The target is large ribosomal subunit protein uL11A, a component of the ribosome. The site combines a patch of β-sheet, which includes Y12, Y14 and R16, with neighboring helices and loops that present S78, M116, F121 and E131.

Target sequence: MPPKFDPNEVKYLYLRAVGGEVGASAALAPKIGPLGLSPKKVGEDIAKATKEFKGIKVTVQLKIQNRQAAASVVPSASSLVITALKEPPRDRKKDKNVKHSGNIQLDEIIEIARQMRDKSFGRTLASVTKEILGTAQSVGCRVDFKNPHDIIEGINAGEIEIPEN

The binder is a helical miniprotein of 82 residues that meets the target through its second and third helices.

Starting sequence: SEMDRLYEEAKEMKEEAVEIFEEAKENGDDFDEDKAEQFLEFGKASVEFIKEDKEEGDYDMVLIAYADAIFALRNAIAYIRQ

Predicted complex (target, then binder):
Amino acid sequence: MPPKFDPNEVKYLYLRAVGGEVGASAALAPKIGPLGLSPKKVGEDIAKATKEFKGIKVTVQLKIQNRQAAASVVPSASSLVITALKEPPRDRKKDKNVKHSGNIQLDEIIEIARQMRDKSFGRTLASVTKEILGTAQSVGCRVDFKNPHDIIEGINAGEIEIPEN
Amino acid sequence: SEMDRLYEEAKEMKEEAVEIFEEAKENGDDFDEDKAEQFLEFGKASVEFIKEDKEEGDYDMVLIAYADAIFALRNAIAYIRQ
């Protein structure tokens, strides 16, 4: 079979970066050097693209076409869940209890699901919410101080209602 | 170990997703190849992140990479199968 060469062929590479850091990436050079890309330039582009996630490990997509790379942050469910865990919980009233490490409100999970809905296979908000709850389960956090699996079961049973939007 | 189990599960799902993708392409199935490829490559990279985190003994990062891998691979398959 002859090779199907398309000079406009797009290639996707995914890697992790700590937001905002420009560093020598030993893992970067072997992956992009053969593609004719400068590890230094790409590293600078990654740091710029991840500026809003300072100090957080995030996944970065490199879209490579015509010997150019466009760096962008992948809005993954895990990164959004972790970001929500690190922000102070919304103050429903004076907070006398220390914030439970590893707890997120269900409303925050739903909001993450709204952000992800446009970037995942076209599903209902309830379906995406259950996927985000699965991510919360995997990372080991609680949702409304419950095991996320219990909330998933409540959604499946119709006991917990998720808005359509 | 639990980290080993998570890695093997994600690796198996990756292998399945790769086979599904390649078969769909060879069969000429009608699906959004660009979206499926993006999610497949994200999933493949996330499986390697699990391996790296496991070797460093960073269980919290293993869980994160595992969640990313499962999410990405499921979406890749969904775009192929609709």

All structures and outcomes here are computed, so each comparison reflects how a model judges the interface and none is an experimental measurement. Mutations always refer to the binder.

Round 1 introduces L63K+D68E, which scores level with the starting design. Binder L63 rests against target S138, whereas lysine finds no lasting partner. The longer acid at binder position 68 keeps the hydrogen bond to target S78 and also reaches target S76, which loses its contact with binder F42. These small gains and losses may cancel, and the starting design is retained.

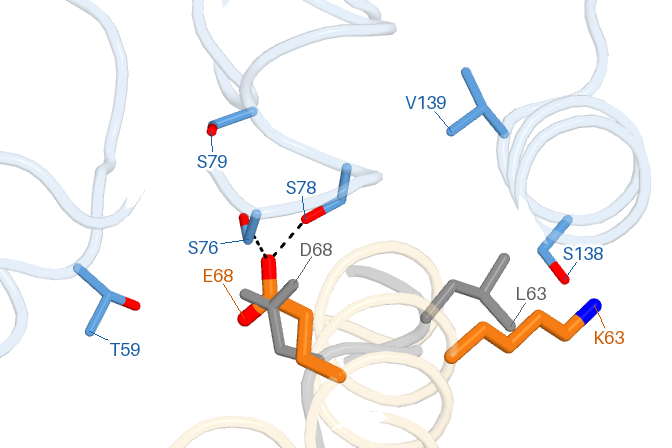
D68E and L63K near target S76, S78 and S138, with old side chains in gray, new ones in orange and target residues in blue. Here and below, any dashes link polar atoms that lie close in one sampled model; the text follows the consensus of the predictions, so the two can differ.

In round 2, F42Y+A78G scores above the starting design. Tyrosine preserves the aromatic packing against target Y14, T59 and V74, gives up target S76, and adds a hydroxyl in a partly polar setting. Glycine largely removes the contact that binder A78 made with target F121. The binder also moves, bringing its Y66 onto target S138 and its F71 onto target A77. The gain may come from this new placement as much as from either side chain. Both mutations are carried forward.

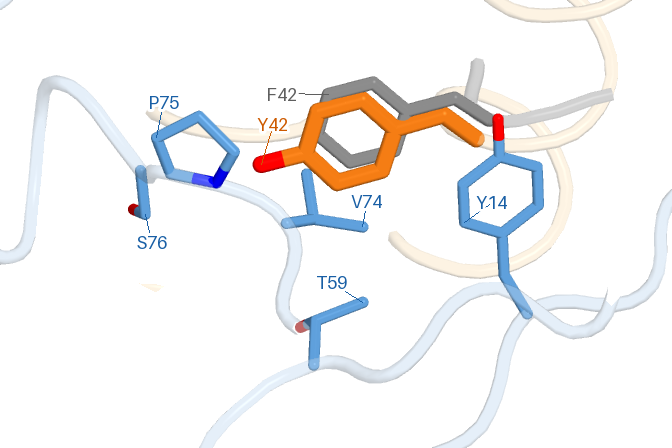
F42Y among target Y14, T59, V74, P75 and S76.

Round 3 tests Q38H+E41S and scores far below the best design so far. Binder Q38 hydrogen bonds to target Y12 and Q61 and forms a backbone hydrogen bond with target Y14, a role suited to a flexible amide that both donates and accepts. Histidine only grazes this patch, and the bond from binder D34 to target Y12 disappears too. Serine at binder position 41 still contacts target Y14, so the broken polar network is the likelier cause.

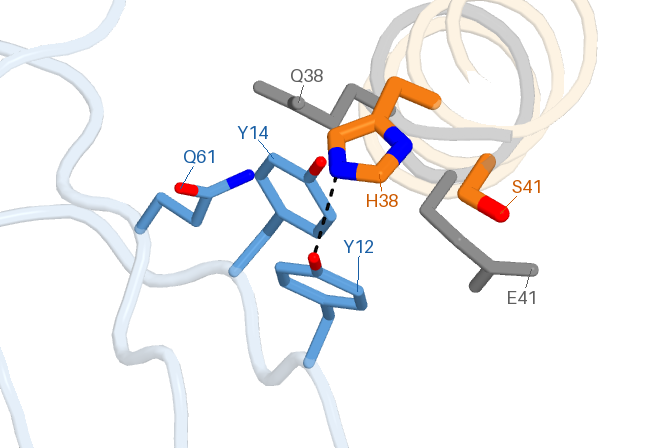
Q38H and E41S beside target Y12, Y14 and Q61.

D68S+Q82M, in round 4, scores below the best design so far. In that design binder D68 bonds to both target S76 and S78, while the smaller, neutral serine engages only S78. Methionine at binder position 82 lies against target F121 as glutamine did, and binder N75 loses its bond to the backbone of that residue. Reduced hydrogen bonding may account for the drop.

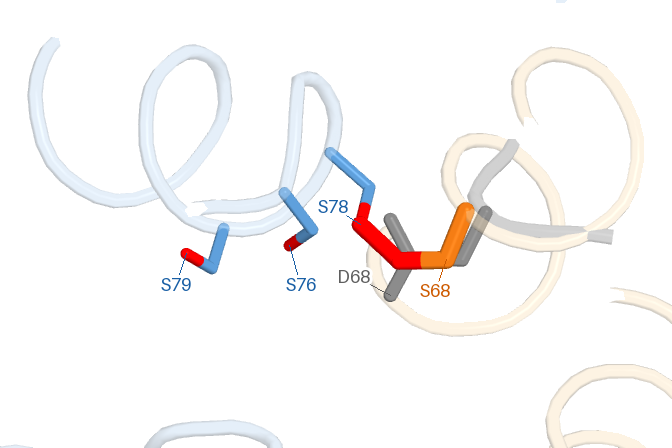
D68S beside target S76, S78 and S79.

Round 5 brings Y42I+R74Q, which scores below the best design so far. Isoleucine keeps target Y14 and V74 but misses T59, and binder D34 and Q38 both lose their bonds to target Y12. Binder position 74 is marginal before and after, with arginine brushing target G134 and glutamine brushing target F121. A few contacts appear along the third helix, but the result suggests that a branched aliphatic side chain seats the second helix less well than a ring.

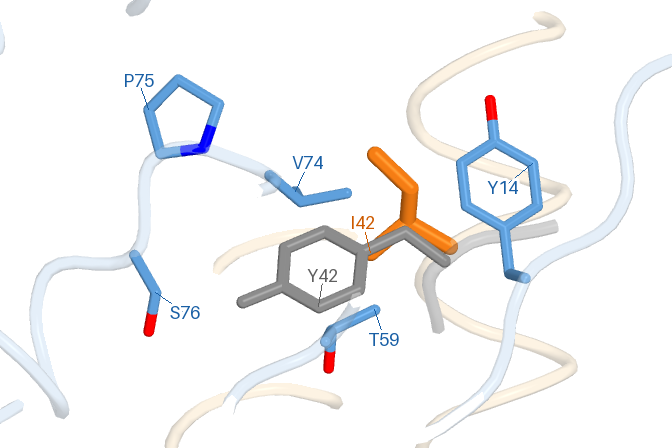
Y42I among target Y14, T59, V74, P75 and S76.

With F39I+L63I, round 6 scores far below the best design so far. Binder position 39 only skims target K119 with either side chain, and I63 sits more firmly on target S138 than leucine did. These local changes explain little. The whole binder shifts, however, and although its D58 gains salt bridges to target K57 and R92, its D34 and Q38 lose hydrogen bonds to the target's Y12–Y14 strand. The new ion pairs apparently do not replace that anchorage.

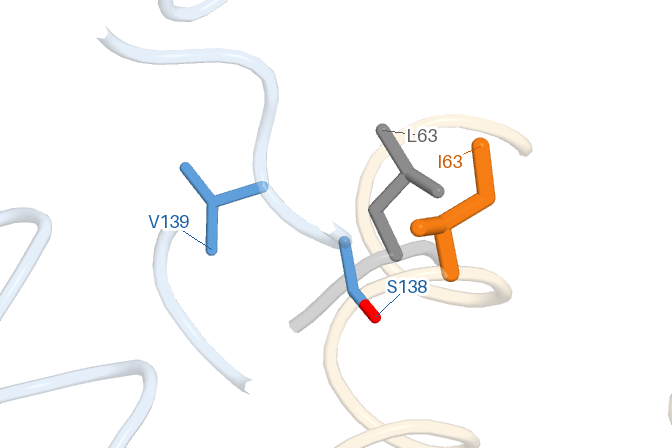
L63I next to target S138 and V139.

In round 7, F39H+F49W scores above the best design so far. Histidine turns a faint contact with target K119 into packing and a hydrogen bond to its backbone. Tryptophan retains the contacts of binder F49 with target L15 and R16, and its larger ring extends to target Y14 and T59. Elsewhere, binder F71 gains target E131 and binder N75 bonds to target S120, while binder D68 releases target S76. Broader coverage of the sheet and the added polar contacts could each contribute. Both mutations are kept.

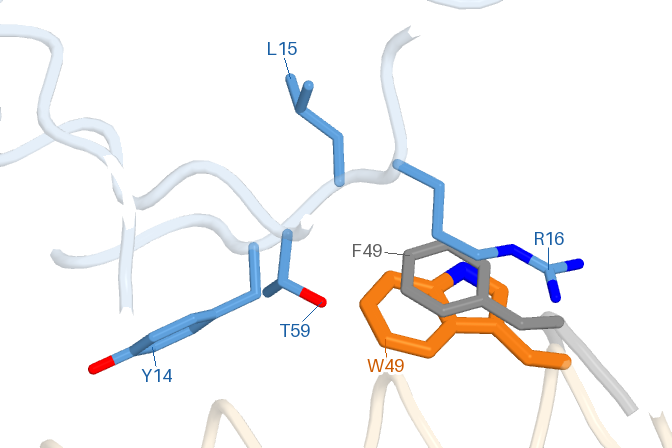
F49W with target Y14, L15, R16 and T59.

Round 8 adds I70R+N75M, and the result scores above the best design so far. Binder I70 has no stable partner, and arginine makes only glancing contact with target E131, G134 and S138. The larger change is at binder position 75, where asparagine's bonds to target S120 and F121 give way to methionine packing against target R123, V128 and E131, with a backbone hydrogen bond to R123. A flexible nonpolar chain plausibly suits the valine and the aliphatic stems of its charged neighbors. Binder D68 regains target S76 and binder K35 meets target D118, while binder H39 leaves target K119. The pair is carried forward.

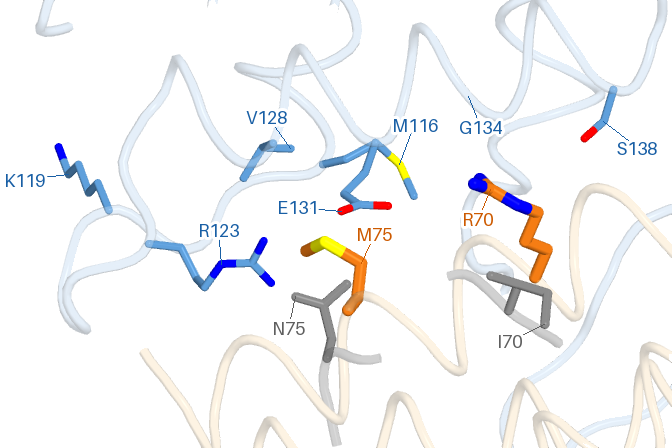
N75M and I70R near target R123, V128, E131, G134 and S138.

D53N+R70K in round 9 scores below the best design so far. Neutralizing binder D53 removes its salt bridge with target R16, and the bridge from binder E52 to the same arginine goes with it. Lysine at binder position 70 merely brushes target S138, but arginine had little contact to lose. The missing charge pairing is the more plausible explanation.

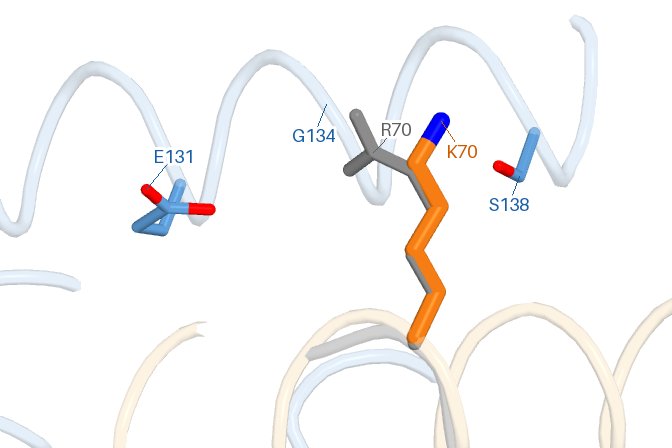
R70K near target E131, G134 and S138.

Round 10 combines Q38Y+W49F and scores far below the best design so far. The bulky tyrosine makes none of the hydrogen bonds of binder Q38, and binder D34 again detaches from target Y12. Phenylalanine at binder position 49 holds target Y14, L15 and R16 but no longer reaches T59. New contacts from binder D58 and Y59 to target K96 do not compensate. Since phenylalanine served in earlier designs, the loss of glutamine probably weighs more.

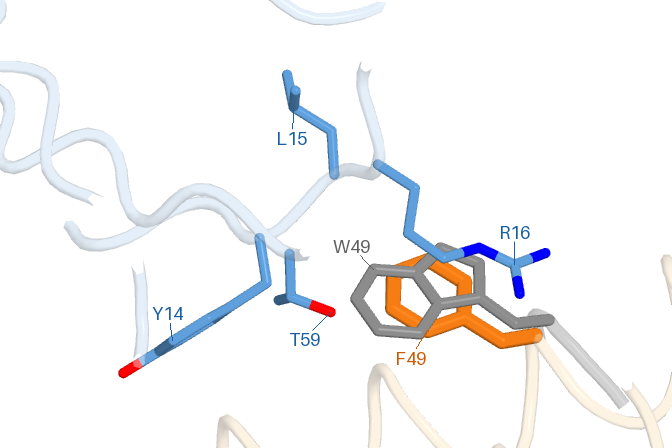
W49F with target Y14, L15, R16 and T59.

In round 11, W49Y+Y66Q scores far below the best design so far. Tyrosine at binder position 49 adds a hydrogen bond to the backbone of target R16 but gives up packing on target Y14 and T59. Glutamine loses the contact between binder Y66 and target S138, and binder I64 comes away from target I82. Both mutations reduce aromatic surface, which may loosen both helices, though their effects cannot be separated.

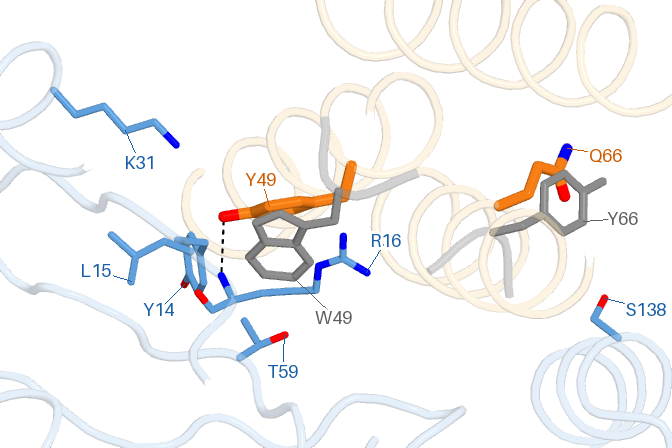
W49Y and Y66Q with target Y14, L15, R16, T59 and S138.

Round 12, with F71N+R74A, scores far below the best design so far. Binder F71 nestles among target A77, M116, E131 and I132, a largely nonpolar pocket, whereas asparagine offers only a hydrogen bond to target R123. Alanine at binder position 74 contacts target F121 but forfeits the salt bridge that arginine now makes with target E131. The binder is displaced, with its A45 leaving target Y14 and its I64 leaving target I82. Losing a hydrophobic anchor and an adjacent ion pair together is a likely cause.

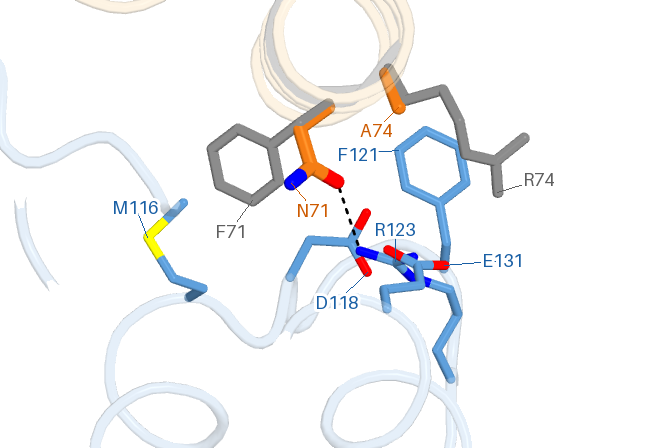
F71N and R74A near target M116, F121, R123 and E131, with the old binder superposed on the new pose.

D32Y+D60Y, in round 13, scores about the same as the best design so far. Tyrosine at binder position 32 removes an acid lying close to target D118 and exchanges contact with target F121 for S120 and G122. Tyrosine at binder position 60 trades a salt bridge with target R92 for packing on target R92, V98 and H100 and a hydrogen bond to the histidine. The wider contact at these edges brings no net gain, and neither mutation is kept.

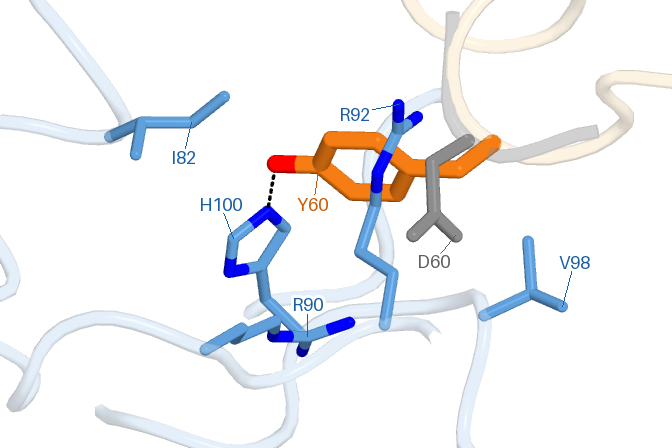
D60Y near target R92, V98 and H100.

Round 14 tests Q38L+D68T, which scores far below the best design so far. Leucine packs against target Y12 and Y14, but its side chain cannot hydrogen bond, and binder D34 once more loses target Y12. Threonine at binder position 68 keeps a bond to target S78 while dropping those to its backbone and to target S76. Nonpolar contact seems a poor substitute for these polar networks.

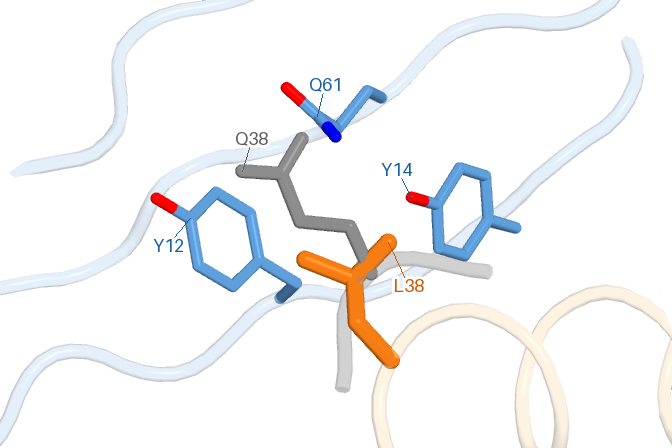
Q38L beside target Y12, Y14 and Q61.

In round 15, D32Y+E41K scores far below the best design so far. Binder Y32 contacts target F121, and binder K41 lies on target Y12 and Y14 just as glutamate did. Binder M75 slips off target V128, but the contacts do not explain so large a fall. D32Y was tolerated in round 13 with a different partner, which points tentatively to the charge reversal at binder position 41.

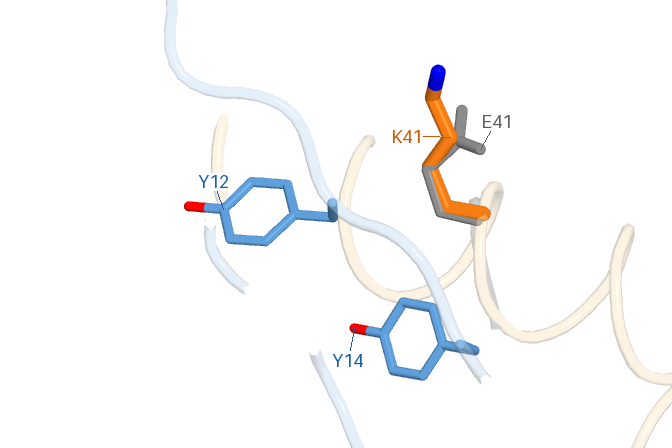
E41K beside target Y12 and Y14.

Round 16 introduces D60Q+Y66E and scores below the best design so far. Glutamine replaces the salt bridge to target R92 with a contact to target H100, and glutamate scarcely reaches target S138, where binder Y66 had rested. Binder R70 gains hydrogen bonds to target G134 and S138, while binder M75 loses target E131. Because the R92 bridge was given up without a net cost in round 13, the missing ring at binder position 66 may matter more.

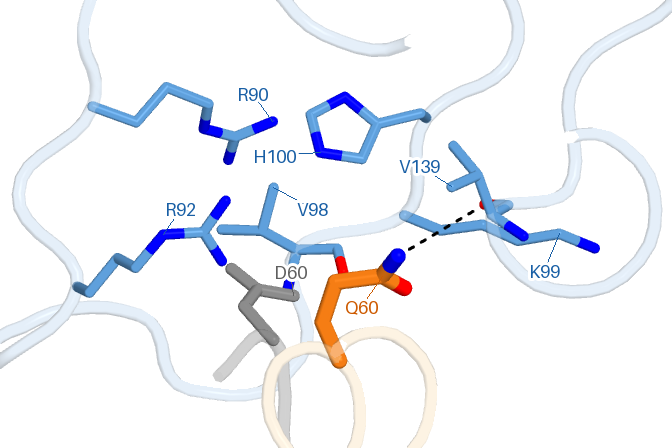
D60Q near target R92, V98 and H100.

The best design overall is the one from round 8, carrying F39H+F42Y+F49W+I70R+N75M+A78G. It scores far above the starting design, and its interface is predicted with confidence.

Final sequence: SEMDRLYEEAKEMKEEAVEIFEEAKENGDDFDEDKAEQHLEYGKASVEWIKEDKEEGDYDMVLIAYADARFALRMAIGYIRQ

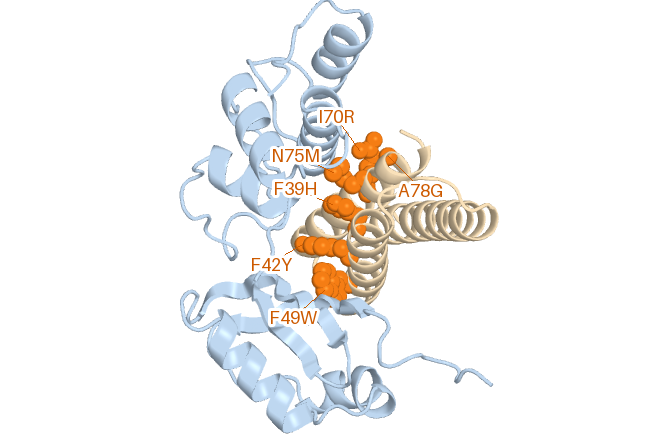
The final complex, with the target in pale blue, the binder in pale orange and the side chains that differ from the start as orange spheres.

The predictions favor a binder that holds both the sheet and the helical surface of this target, although paired mutations leave each individual contribution an inference. On the sheet, the clearest preference is for glutamine at binder position 38, which joins binder D34 in hydrogen bonding around target Y12, Y14 and Q61. Aromatic rings at binder positions 42 and 49 cover target Y14 and T59, with Y42 also bonding to the backbone of target P75 and tryptophan giving the widest coverage at 49. Acids at binder positions 52 and 53 pair with target R16, and glutamate appears preferable at binder position 41.

On the helical side, the predictions favor binder F71 in the pocket around target M116 and I132, binder M75 against target V128, and binder R74 paired with target E131. They also favor an acid at binder position 68 for target S76 and S78, and tyrosine at binder position 66 against target S138. The changes to avoid are those that break the hydrogen bonds to target Y12, remove the rings that pack on the target, or neutralize the acid facing target R16. Extra contacts with the target's outlying loop from R92 to H100 bring no predicted benefit in these rounds.